# Designing a nanobody surface for the charged helices of alpha-SNAP

The target is alpha-soluble NSF attachment protein (alpha-SNAP), which helps the ATPase NSF take apart SNARE complexes after membrane fusion. The binder is a nanobody, a single antibody domain that makes contact mainly through three loops, CDR1 to CDR3. The effects on binding described here are computed from modelled structures, and no experiment has yet tested them.

The site poses a problem of mixed chemistry. Its helices and a connecting loop place positive and negative side chains close together, beside small greasy patches. A binder must match each charge with its opposite while still covering the nonpolar surface.

Target sequence: MDSTLLKYSAKDHFFKAALCHFCVDMLNAKLAVQKYEEMFPAFSDSRECKLVKKLLDAYEEQNVDAYTDSVKEFDSISRLDQWLTTMLPRIKKTIQEDESDLR

Starting nanobody, the first baseline: QVKLEESGGGLVQAGGSLRLSCAASGSISSLYRIGWFRQAPGKEREFVADILPSNGATYYADSVKGRFTIYRDNYKNTVYLQMNSLKPEDTAVYYCNARDLDDFKDYWGQGTQVTVSS

Folding the sequences together gives this model.
């Protein structure tokens, strides 16, 4: 496979990988984003990385509305695919269910 | 639960016009974007146009800009797609789609056939 093609797919791969870590817990997601930015500095400027960071901030603040607004804004420019419309609500639900347990 | 009912499809000659309707009913208060996708035989379903009811913002696929207009009727919870200057490549099943705020869940209509003859 061409190395150029691998660079094009890295952004999307890191994005979805970060969200998978987010499903485990917020700290794993934060560390994964830091690692991916070090491995691929262009990821830091991507809309995808910016979204993950906004979601982490909203999650930490237990602000479900900020989470939803960030996803809605992203969706208005780049319509979410089916994988994302499955995963993002799953993460959102953990804010609501684990609030008393995750403090 | 959201139900979407399309109407207005049919057969039209190239250069002609059609207007599609999508009536939304049920638990519609959380819907934040409503619009249209289409699927030609052997192709993937593709975005055509949608509208955000809260502020009226509209979005179009490049292939339909300037020819198609999406708008809503505030009284009937109905979204319309005015299709002008139709081309044979517009032939497809057109699906109404709505997305909610809470789960970003998609709701789909059953589809309406649009056939543009040359």
């Amino acid at each position: 496979m061409d190395s150029t093609l691998l660079k094009y797919s890295a952004k999307d791969h890191f994005f979805k990988a970060a969200l998978c870590h987010f499903c485990v817990d917020m700290l794993n997601a934060k560390l994964a984003v830091q690692k991916y930015e070090e491995m691929f500095p262009a990821f830091s400027d991507s809309r995808e990385c910016k979204l993950v960071k906004k979601l982490l901030d909203a999650y930490e603040e237990q602000n479900v509305d900020a989470y939803t607004d960030s996803v809605k804004e992203f969706d208005s420019i780049s319509r979410l695919d089916q994988w994302l419309t499955t995963m993002l609500p799953r993460i959102k639900k953990t804010i609501q269910e684990d609030e008393s347990d995750l403090r | 639960q959201v139900k979407l009912e399309e109407s207005g499809g049919g057969l039209v000659q190239a250069g002609g016009s059609l207007r599609l309707s999508c009536a939304a009913s049920g638990s519609i208060s959380s819907l934040y974007r409503i619009g249209w996708f289409r699927q030609a035989p052997g192709k993937e379903r593709e975005f055509v146009a949608d509208i955000l009811p809260s502020n009226g913002a509209t979005y179009y696929a490049d292939s339909v800009k300037g020819r198609f207009t999406i708008y809503r009727d505030n009284y009937k919870n109905t979204v319309y797609l005015q299709m002008n200057s139709l081309k044979p490549e517009d032939t497809a099943v057109y699906y109404c789609n709505a997305r909610d705020l809470d789960d970003f869940k998609d709701y789909w209509g059953q589809g309406t056939q649009v056939t543009v003859s040359s």

Numbering runs sequentially along each chain, not by an antibody scheme. On the target, Lys72 and Asp75 lie on a helix, Arg79 and Leu80 lie in a loop, and Val71, Leu88 and Pro89 offer nonpolar surface. On the binder, Arg33 and Arg99 pair with the target's Asp75, Asp50 and Asp106 pair with its Arg79, and Phe104 covers Thr68, Val71 and Lys72.

## Design 1: D106N

Problem: Binder Asp106, in CDR3, forms a salt bridge with the target's Arg79. The change to Asn keeps the size but removes the charge. Can a neutral side chain do the same job?

Solution: The design strongly underperforms the baseline in silico, so Asp106 stays. The model gives Asn106 no reliable placement. The likely reason is the lost negative charge, since a neutral Asn cannot form a salt bridge with Arg79.

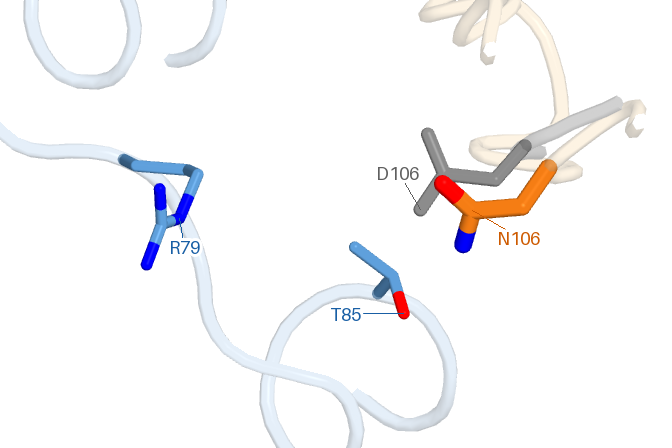
Close-up of D106N with the old side chain in gray, the new one in orange and the target's Arg79 and Thr85 in blue. Here and below, any dashes link polar atoms that lie close in one sampled model; the text counts only contacts that most of the models share.

## Design 2: A57L and D100N

Problem: Binder Ala57 in CDR2 and Asp100 in CDR3 have no steady contact with the target. One change adds greasy bulk and the other removes a charge. Does either matter at positions that touch nothing?

Solution: The pair is computed to be unfavorable, by a plain margin, and the baseline is kept. Neither new residue is placed with confidence. The contacts do not explain the loss, and the pair does not show which change is responsible.

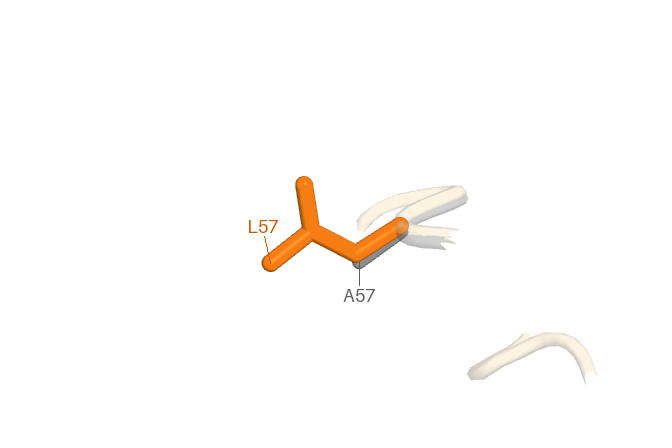
Close-up of A57L laid onto the earlier design's pose, with no target residue near enough to be drawn.

## Design 3: L101H and F104L

Problem: Both residues are in CDR3. Binder Leu101 packs against the target's Lys72, and Phe104 covers Thr68, Val71 and Lys72. His brings polarity, while Leu is greasy but smaller than Phe and not aromatic. Is the nonpolar cover still good enough?

Solution: A plain predicted loss follows, and neither change is carried forward. The new contacts cannot be read with confidence. Reduced nonpolar cover may be the cause, though the two effects cannot be separated.

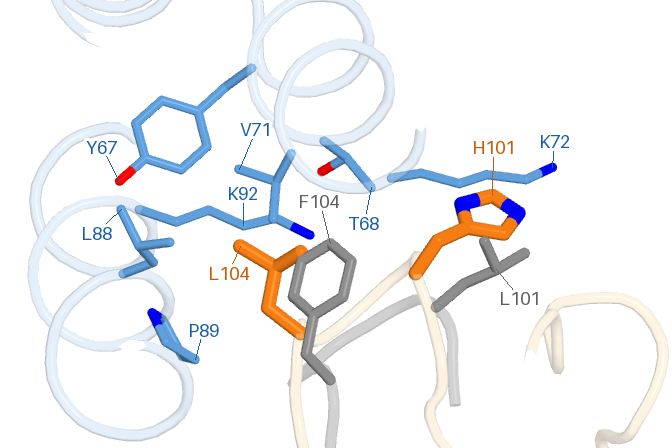
Close-up of F104L and L101H with the target's Tyr67, Thr68, Val71, Lys72, Leu88, Pro89 and Lys92.

## Design 4: R33W and Y59S

Problem: Binder Arg33, in CDR1, forms a salt bridge with the target's Asp75 and its side chain hydrogen-bonds to that residue's backbone, although it also sits near the like-charged Arg79. Tyr59, in CDR2, makes only slight contact with Ser76. What happens when Trp and Ser take their places?

Solution: The modelled interface deteriorates badly, and the baseline stands. No trustworthy position emerges for either new side chain. Trp cannot replace Arg's positive charge opposite Asp75, which may explain the result, but Y59S could also contribute.

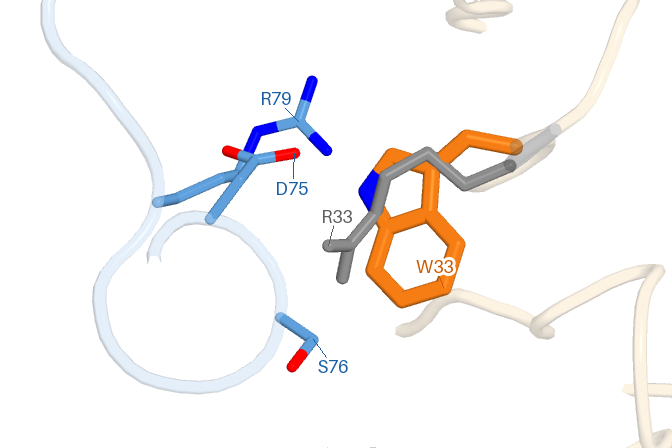
Close-up of R33W laid onto the earlier design's pose, with the target's Asp75, Ser76 and Arg79.

## Design 5: F104P

Problem: Here binder Phe104 changes alone, giving up its packing on the target's Thr68, Val71 and Lys72. Pro is nonpolar too, but smaller and more rigid. Is being nonpolar enough?

Solution: The change is predicted to be harmful, with a large loss, so Phe104 remains. Pro104 has no dependable modelled contacts. Pro probably covers too little surface, and its rigidity may also disturb the loop.

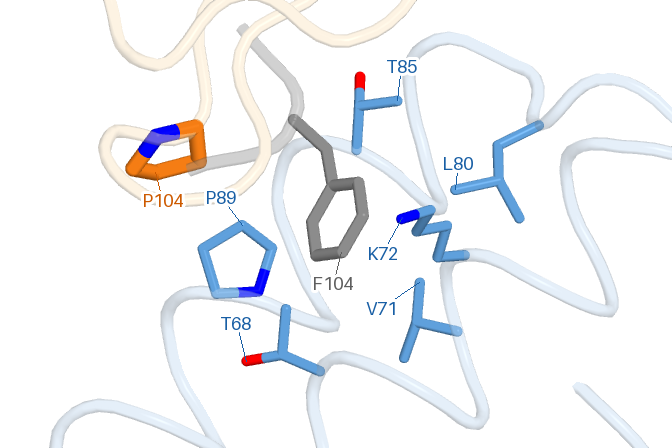
Close-up of F104P laid onto the earlier design's pose, with the target's Thr68, Val71, Lys72, Leu80, Thr85 and Pro89.

## Design 6: R33H and R99Y

Problem: Binder Arg33 and Arg99 both form salt bridges with the target's Asp75. Each also hydrogen-bonds through its side chain to a backbone, Arg33 to that of Asp75 and Arg99 to that of Leu80. Can His and Tyr stand in for them?

Solution: This design falls far below the baseline in silico and is dropped. The model is unsure where both replacements sit. Tyr is neutral and His is at most weakly positive near neutral pH, so Asp75 probably loses much of its charge pairing.

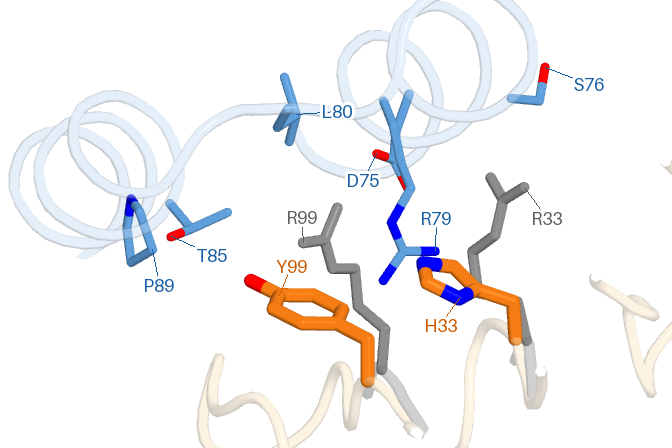
Close-up of R99Y and R33H laid onto the earlier design's pose, with the target's Asp75, Ser76, Arg79, Leu80, Thr85 and Pro89.

## Design 7: R99Y and D102Y

Problem: Arg33 is now left in place. Binder Arg99 again gives up its links to the target's Asp75 and Leu80, while Asp102, whose backbone hydrogen-bonds to Lys92, also becomes Tyr. Do two aromatic rings in CDR3 make up for two lost charges?

Solution: They do not: the predicted loss is large, and both changes are discarded. Neither Tyr has a confident pose to interpret. Losing Arg99's charge opposite Asp75 is a plausible cause, but D102Y may share in it.

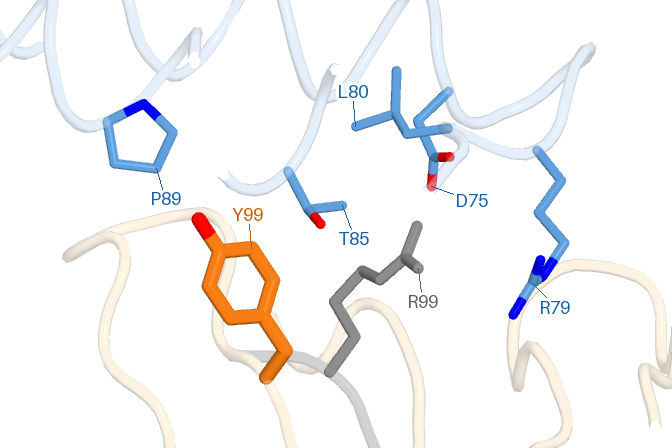
Close-up of R99Y with the target's Asp75, Arg79, Leu80, Thr85 and Pro89.

## Design 8: R33P and D102N

Problem: Binder Arg33 loses its charged side chain to Pro, and so its links to the target's Asp75. Asp102, which reaches Lys92 through its backbone, becomes the neutral Asn. How does the interface respond?

Solution: The pair is computed to be strongly unfavorable, leaving the baseline unchanged. Neither new residue can be placed reliably. Pro cannot form Arg33's salt bridge, a likely contributor, while the share due to D102N is unknown.

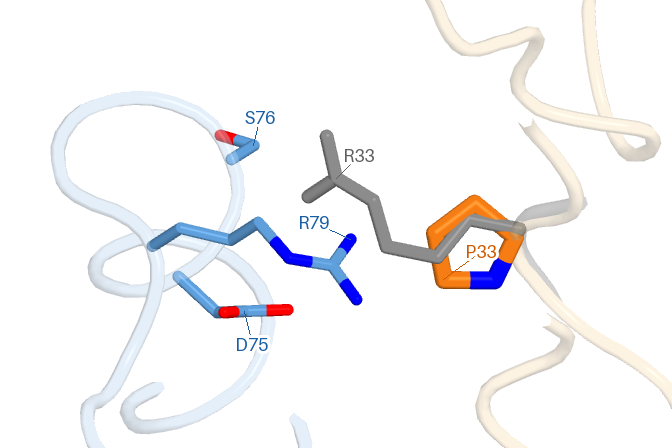
Close-up of R33P laid onto the earlier design's pose, with the target's Asp75, Ser76 and Arg79.

## Design 9: R33L

Problem: Binder Arg33 changes alone, to Leu. This removes the pairing with the target's Asp75, but also the like charge near Arg79. Which matters more?

Solution: The design plainly underperforms in silico, and Arg33 is retained. Leu33 gets no confident placement. The attraction to Asp75 seems to outweigh any relief near Arg79, because Leu carries no charge.

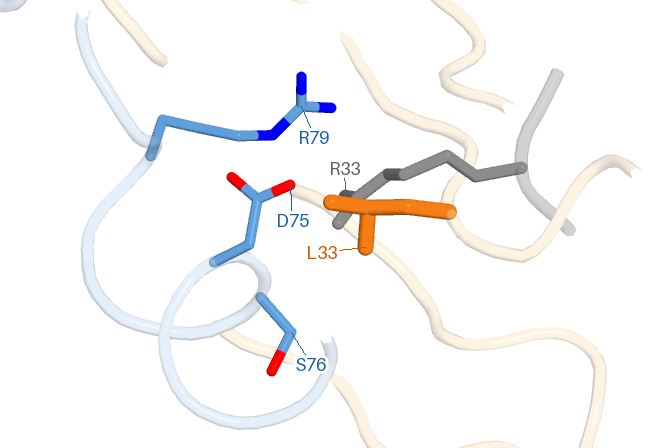
Close-up of R33L with the target's Asp75, Ser76 and Arg79.

## Design 10: R33W

Problem: The change to Trp returns without Y59S. Binder Arg33 again gives up its salt bridge and hydrogen bond to the target's Asp75. Does a large aromatic side chain suit this spot by itself?

Solution: A large predicted loss shows that R33W is harmful in the model without any partner, and it is not adopted. Trp33's contacts remain unresolved. Like Leu, Trp lacks the positive charge, and its bulk may add to the difficulty.

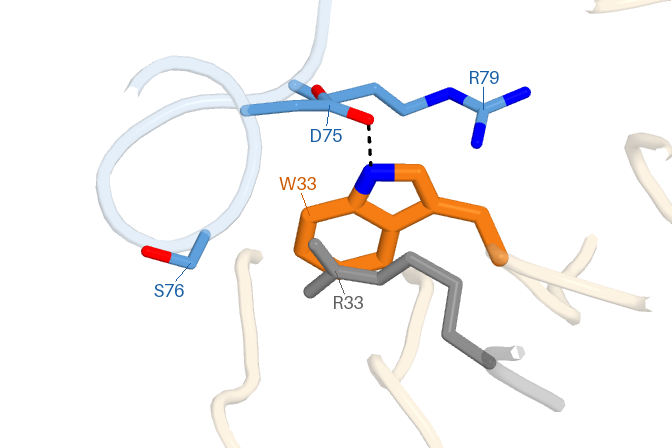
Close-up of R33W with the target's Asp75, Ser76 and Arg79.

## Design 11: D50L

Problem: Binder Asp50, in CDR2, forms a salt bridge with the target's Arg79. Leu is similar in size but nonpolar. Can greasy contact replace the charge pair?

Solution: The modelled interface deteriorates by a wide margin, so Asp50 stays. There is no clear pose for Leu50. An uncharged side chain cannot pair with Arg79, which is the likely reason.

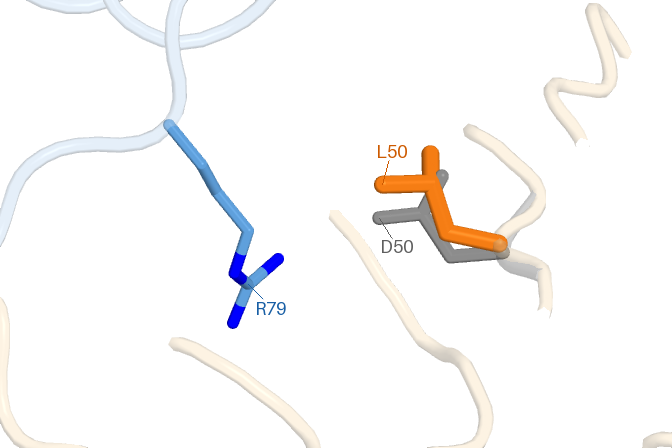
Close-up of D50L laid onto the earlier design's pose, with the target's Arg79.

## Design 12: F104R and D106Y

Problem: Binder Phe104 packs on the target's Thr68, Val71 and Lys72, and Asp106 pairs with Arg79. One change adds a positive charge and the other removes a negative one. Does the surface tolerate this shift?

Solution: The pair is predicted to be very harmful and is rejected. Both new side chains lack a confident position. Arg104 would bring positive charge towards Lys72, and Tyr106 cannot form the salt bridge to Arg79; either could contribute.

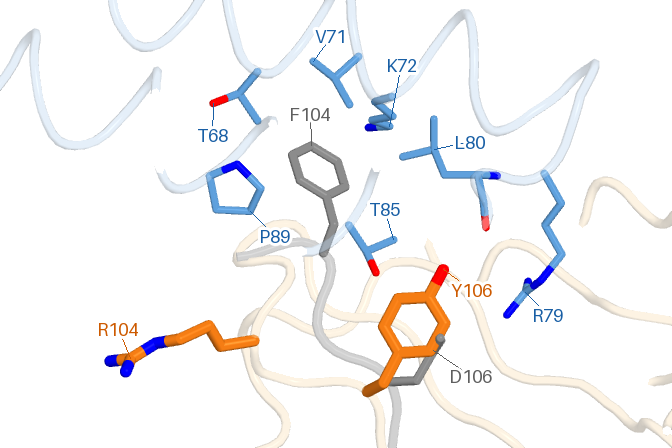
Close-up of F104R and D106Y laid onto the earlier design's pose, with the target's Thr68, Val71, Lys72, Arg79, Leu80, Thr85 and Pro89.

## Design 13: Y32D and A57L

Problem: Binder Tyr32, in CDR1, packs on the target's Lys72 and hydrogen-bonds to Asp75. It becomes a smaller, negatively charged Asp. Ala57, in CDR2 and without steady contact, becomes Leu. What does the pair do?

Solution: The design outperforms the baseline in silico and becomes the new baseline. Asp32 still packs on Lys72 and now forms a salt bridge with it, while Leu57 touches nothing steadily. Elsewhere on the binder, Leu101 gains packing on Asp75, Asp102 a salt bridge with Lys72, and Phe104 packing on Leu88 as it leaves Lys72. Opposite charge at Lys72 probably helps, but A57L may contribute too.

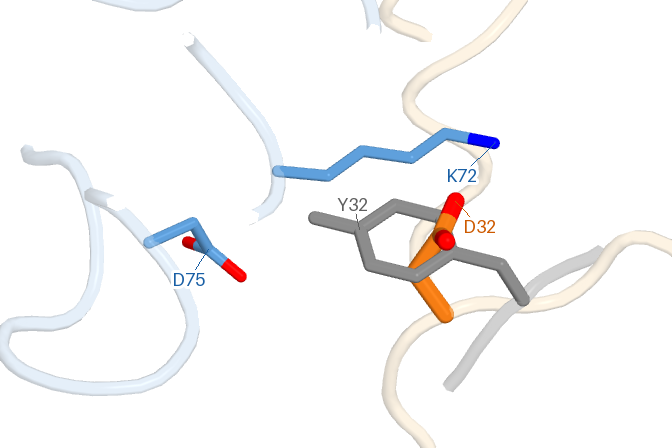
Close-up of Y32D with the target's Lys72 and Asp75.

## Design 14: L52I and D103Y

Problem: Binder Leu52, in CDR2, packs on the target's Ser76, and Ile is a same-sized nonpolar alternative. Asp103, in CDR3, has no steady contact and becomes Tyr. Do such changes register?

Solution: There is a predicted gain, and both changes are carried forward. Ile52 keeps the packing on Ser76, and Tyr103 still lacks steady contact. Binder Leu101 now also packs on Leu80, while Asp102 loses its backbone hydrogen bond to Lys92. The extra nonpolar contact may help, but the model does not show which change brings the gain.

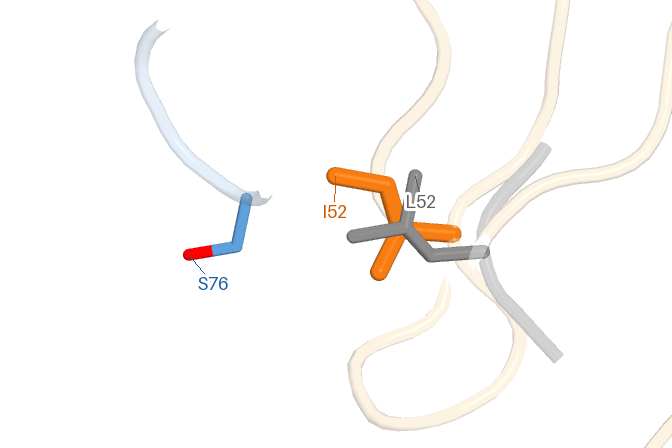
Close-up of L52I with the target's Ser76.

## Design 15: Y59P

Problem: In the current baseline, binder Tyr59 in CDR2 hydrogen-bonds through its side chain to the backbone of the target's Ser76. Pro cannot make that side-chain bond. What does losing it cost?

Solution: Nothing, by this estimate: the modelled interface improves, and Y59P joins the baseline. Pro59 has no steady target contact and no new contact appears elsewhere, so the contacts do not explain the gain. A stiffer loop is one possibility, but it is unproven.

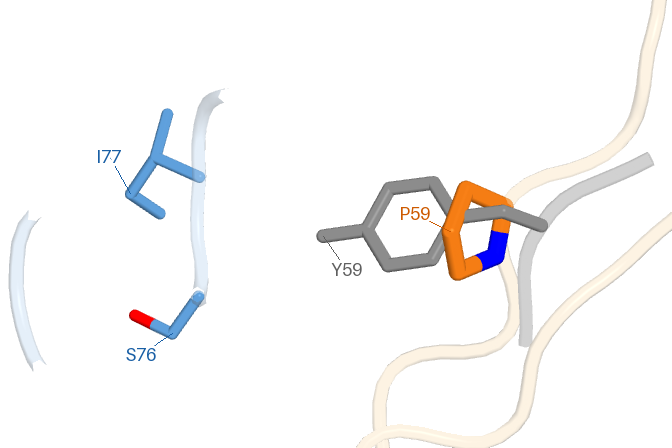
Close-up of Y59P with the target's Ser76 and Ile77.

## Design 16: L101N and D106E

Problem: Binder Leu101 now packs on the target's Lys72, Asp75 and Leu80, while Asp106 has only marginal contact with Arg79. Asn is polar; Glu keeps the negative charge on a longer side chain. Is the pair tolerated?

Solution: It underperforms in silico by a large margin, and the baseline holds. Neither replacement settles into a confident pose. Asn probably weakens the nonpolar packing, though the longer Glu cannot be ruled out as a cause.

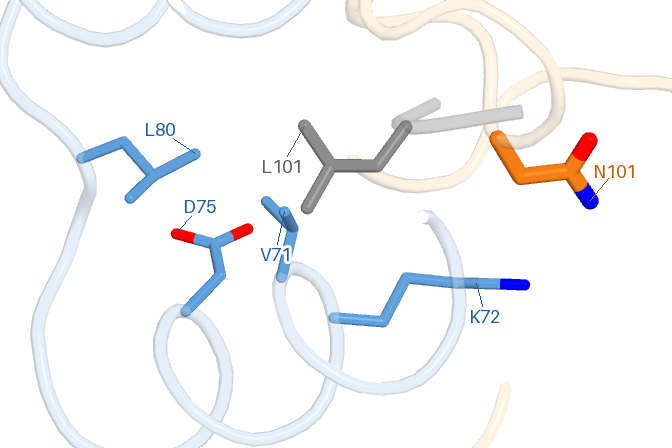
Close-up of L101N with the target's Val71, Lys72, Asp75 and Leu80.

## Design 17: R33K and L101P

Problem: Binder Arg33 still pairs with the target's Asp75 and also packs on Asp75 and Arg79. Lys preserves its positive charge. Leu101, which packs on Lys72, Asp75 and Leu80, becomes Pro. Is keeping the charge sufficient?

Solution: The combination is computed to be highly unfavorable, and neither change is kept. Both new residues are modelled without confidence. Pro offers less side chain for packing than Leu, a possible cause, but Lys may also be a poorer fit than Arg.

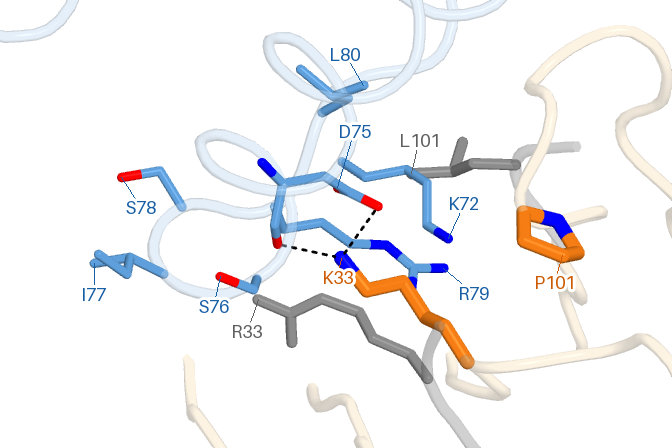
Close-up of R33K and L101P with the target's Lys72, Asp75, Ser76, Ile77, Ser78, Arg79 and Leu80.

## The overall best design

The best design is the one reached with Y59P. It carries Y32D, A57L, L52I, D103Y and Y59P, and shows a large predicted gain over the starting nanobody.

Final nanobody: QVKLEESGGGLVQAGGSLRLSCAASGSISSLDRIGWFRQAPGKEREFVADIIPSNGLTPYADSVKGRFTIYRDNYKNTVYLQMNSLKPEDTAVYYCNARDLDYFKDYWGQGTQVTVSS

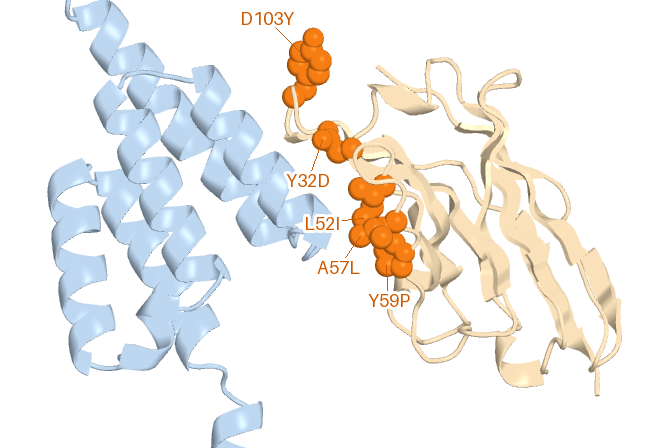
The whole final complex, with the target in pale blue, the binder in pale orange and the side chains that differ from the start as orange spheres.

## What this target wants from a binder

The predictions favor matching charges first. Opposite the target's Asp75, they favor Arg at binder position 33: Leu and Trp each lose when tried alone. Lys was tried only beside L101P, so its own effect is open. Arg99 also pairs with Asp75, but it was changed only in pairs, which makes its importance likely, not isolated.

Opposite the target's Arg79, the predictions favor Asp at position 50. Asp106 matters in the starting design, where Asn alone is costly, yet its contact is marginal later on. Near Lys72, negative side chains look suitable: Asp32 arrives with a gain, shared with A57L, and Asp102 forms a salt bridge there in the final model.

For the nonpolar patch, the predictions favor Phe at position 104, where it finally packs on Val71, Leu88 and Pro89. Pro alone is harmful there, and Leu and Arg appear only in losing pairs. Leu101 looks valuable for similar reasons, though each of its replacements also came with a partner. Ile at position 52 keeps its contact with Ser76.

What to avoid, on this evidence, is neutralizing the residues that face Asp75 and Arg79, or shrinking the greasy cover in CDR3. Contacts are still an incomplete guide: Y59P loses a hydrogen bond and is nevertheless predicted to help, while A57L, which touches nothing steadily, appears in both a losing and a winning pair.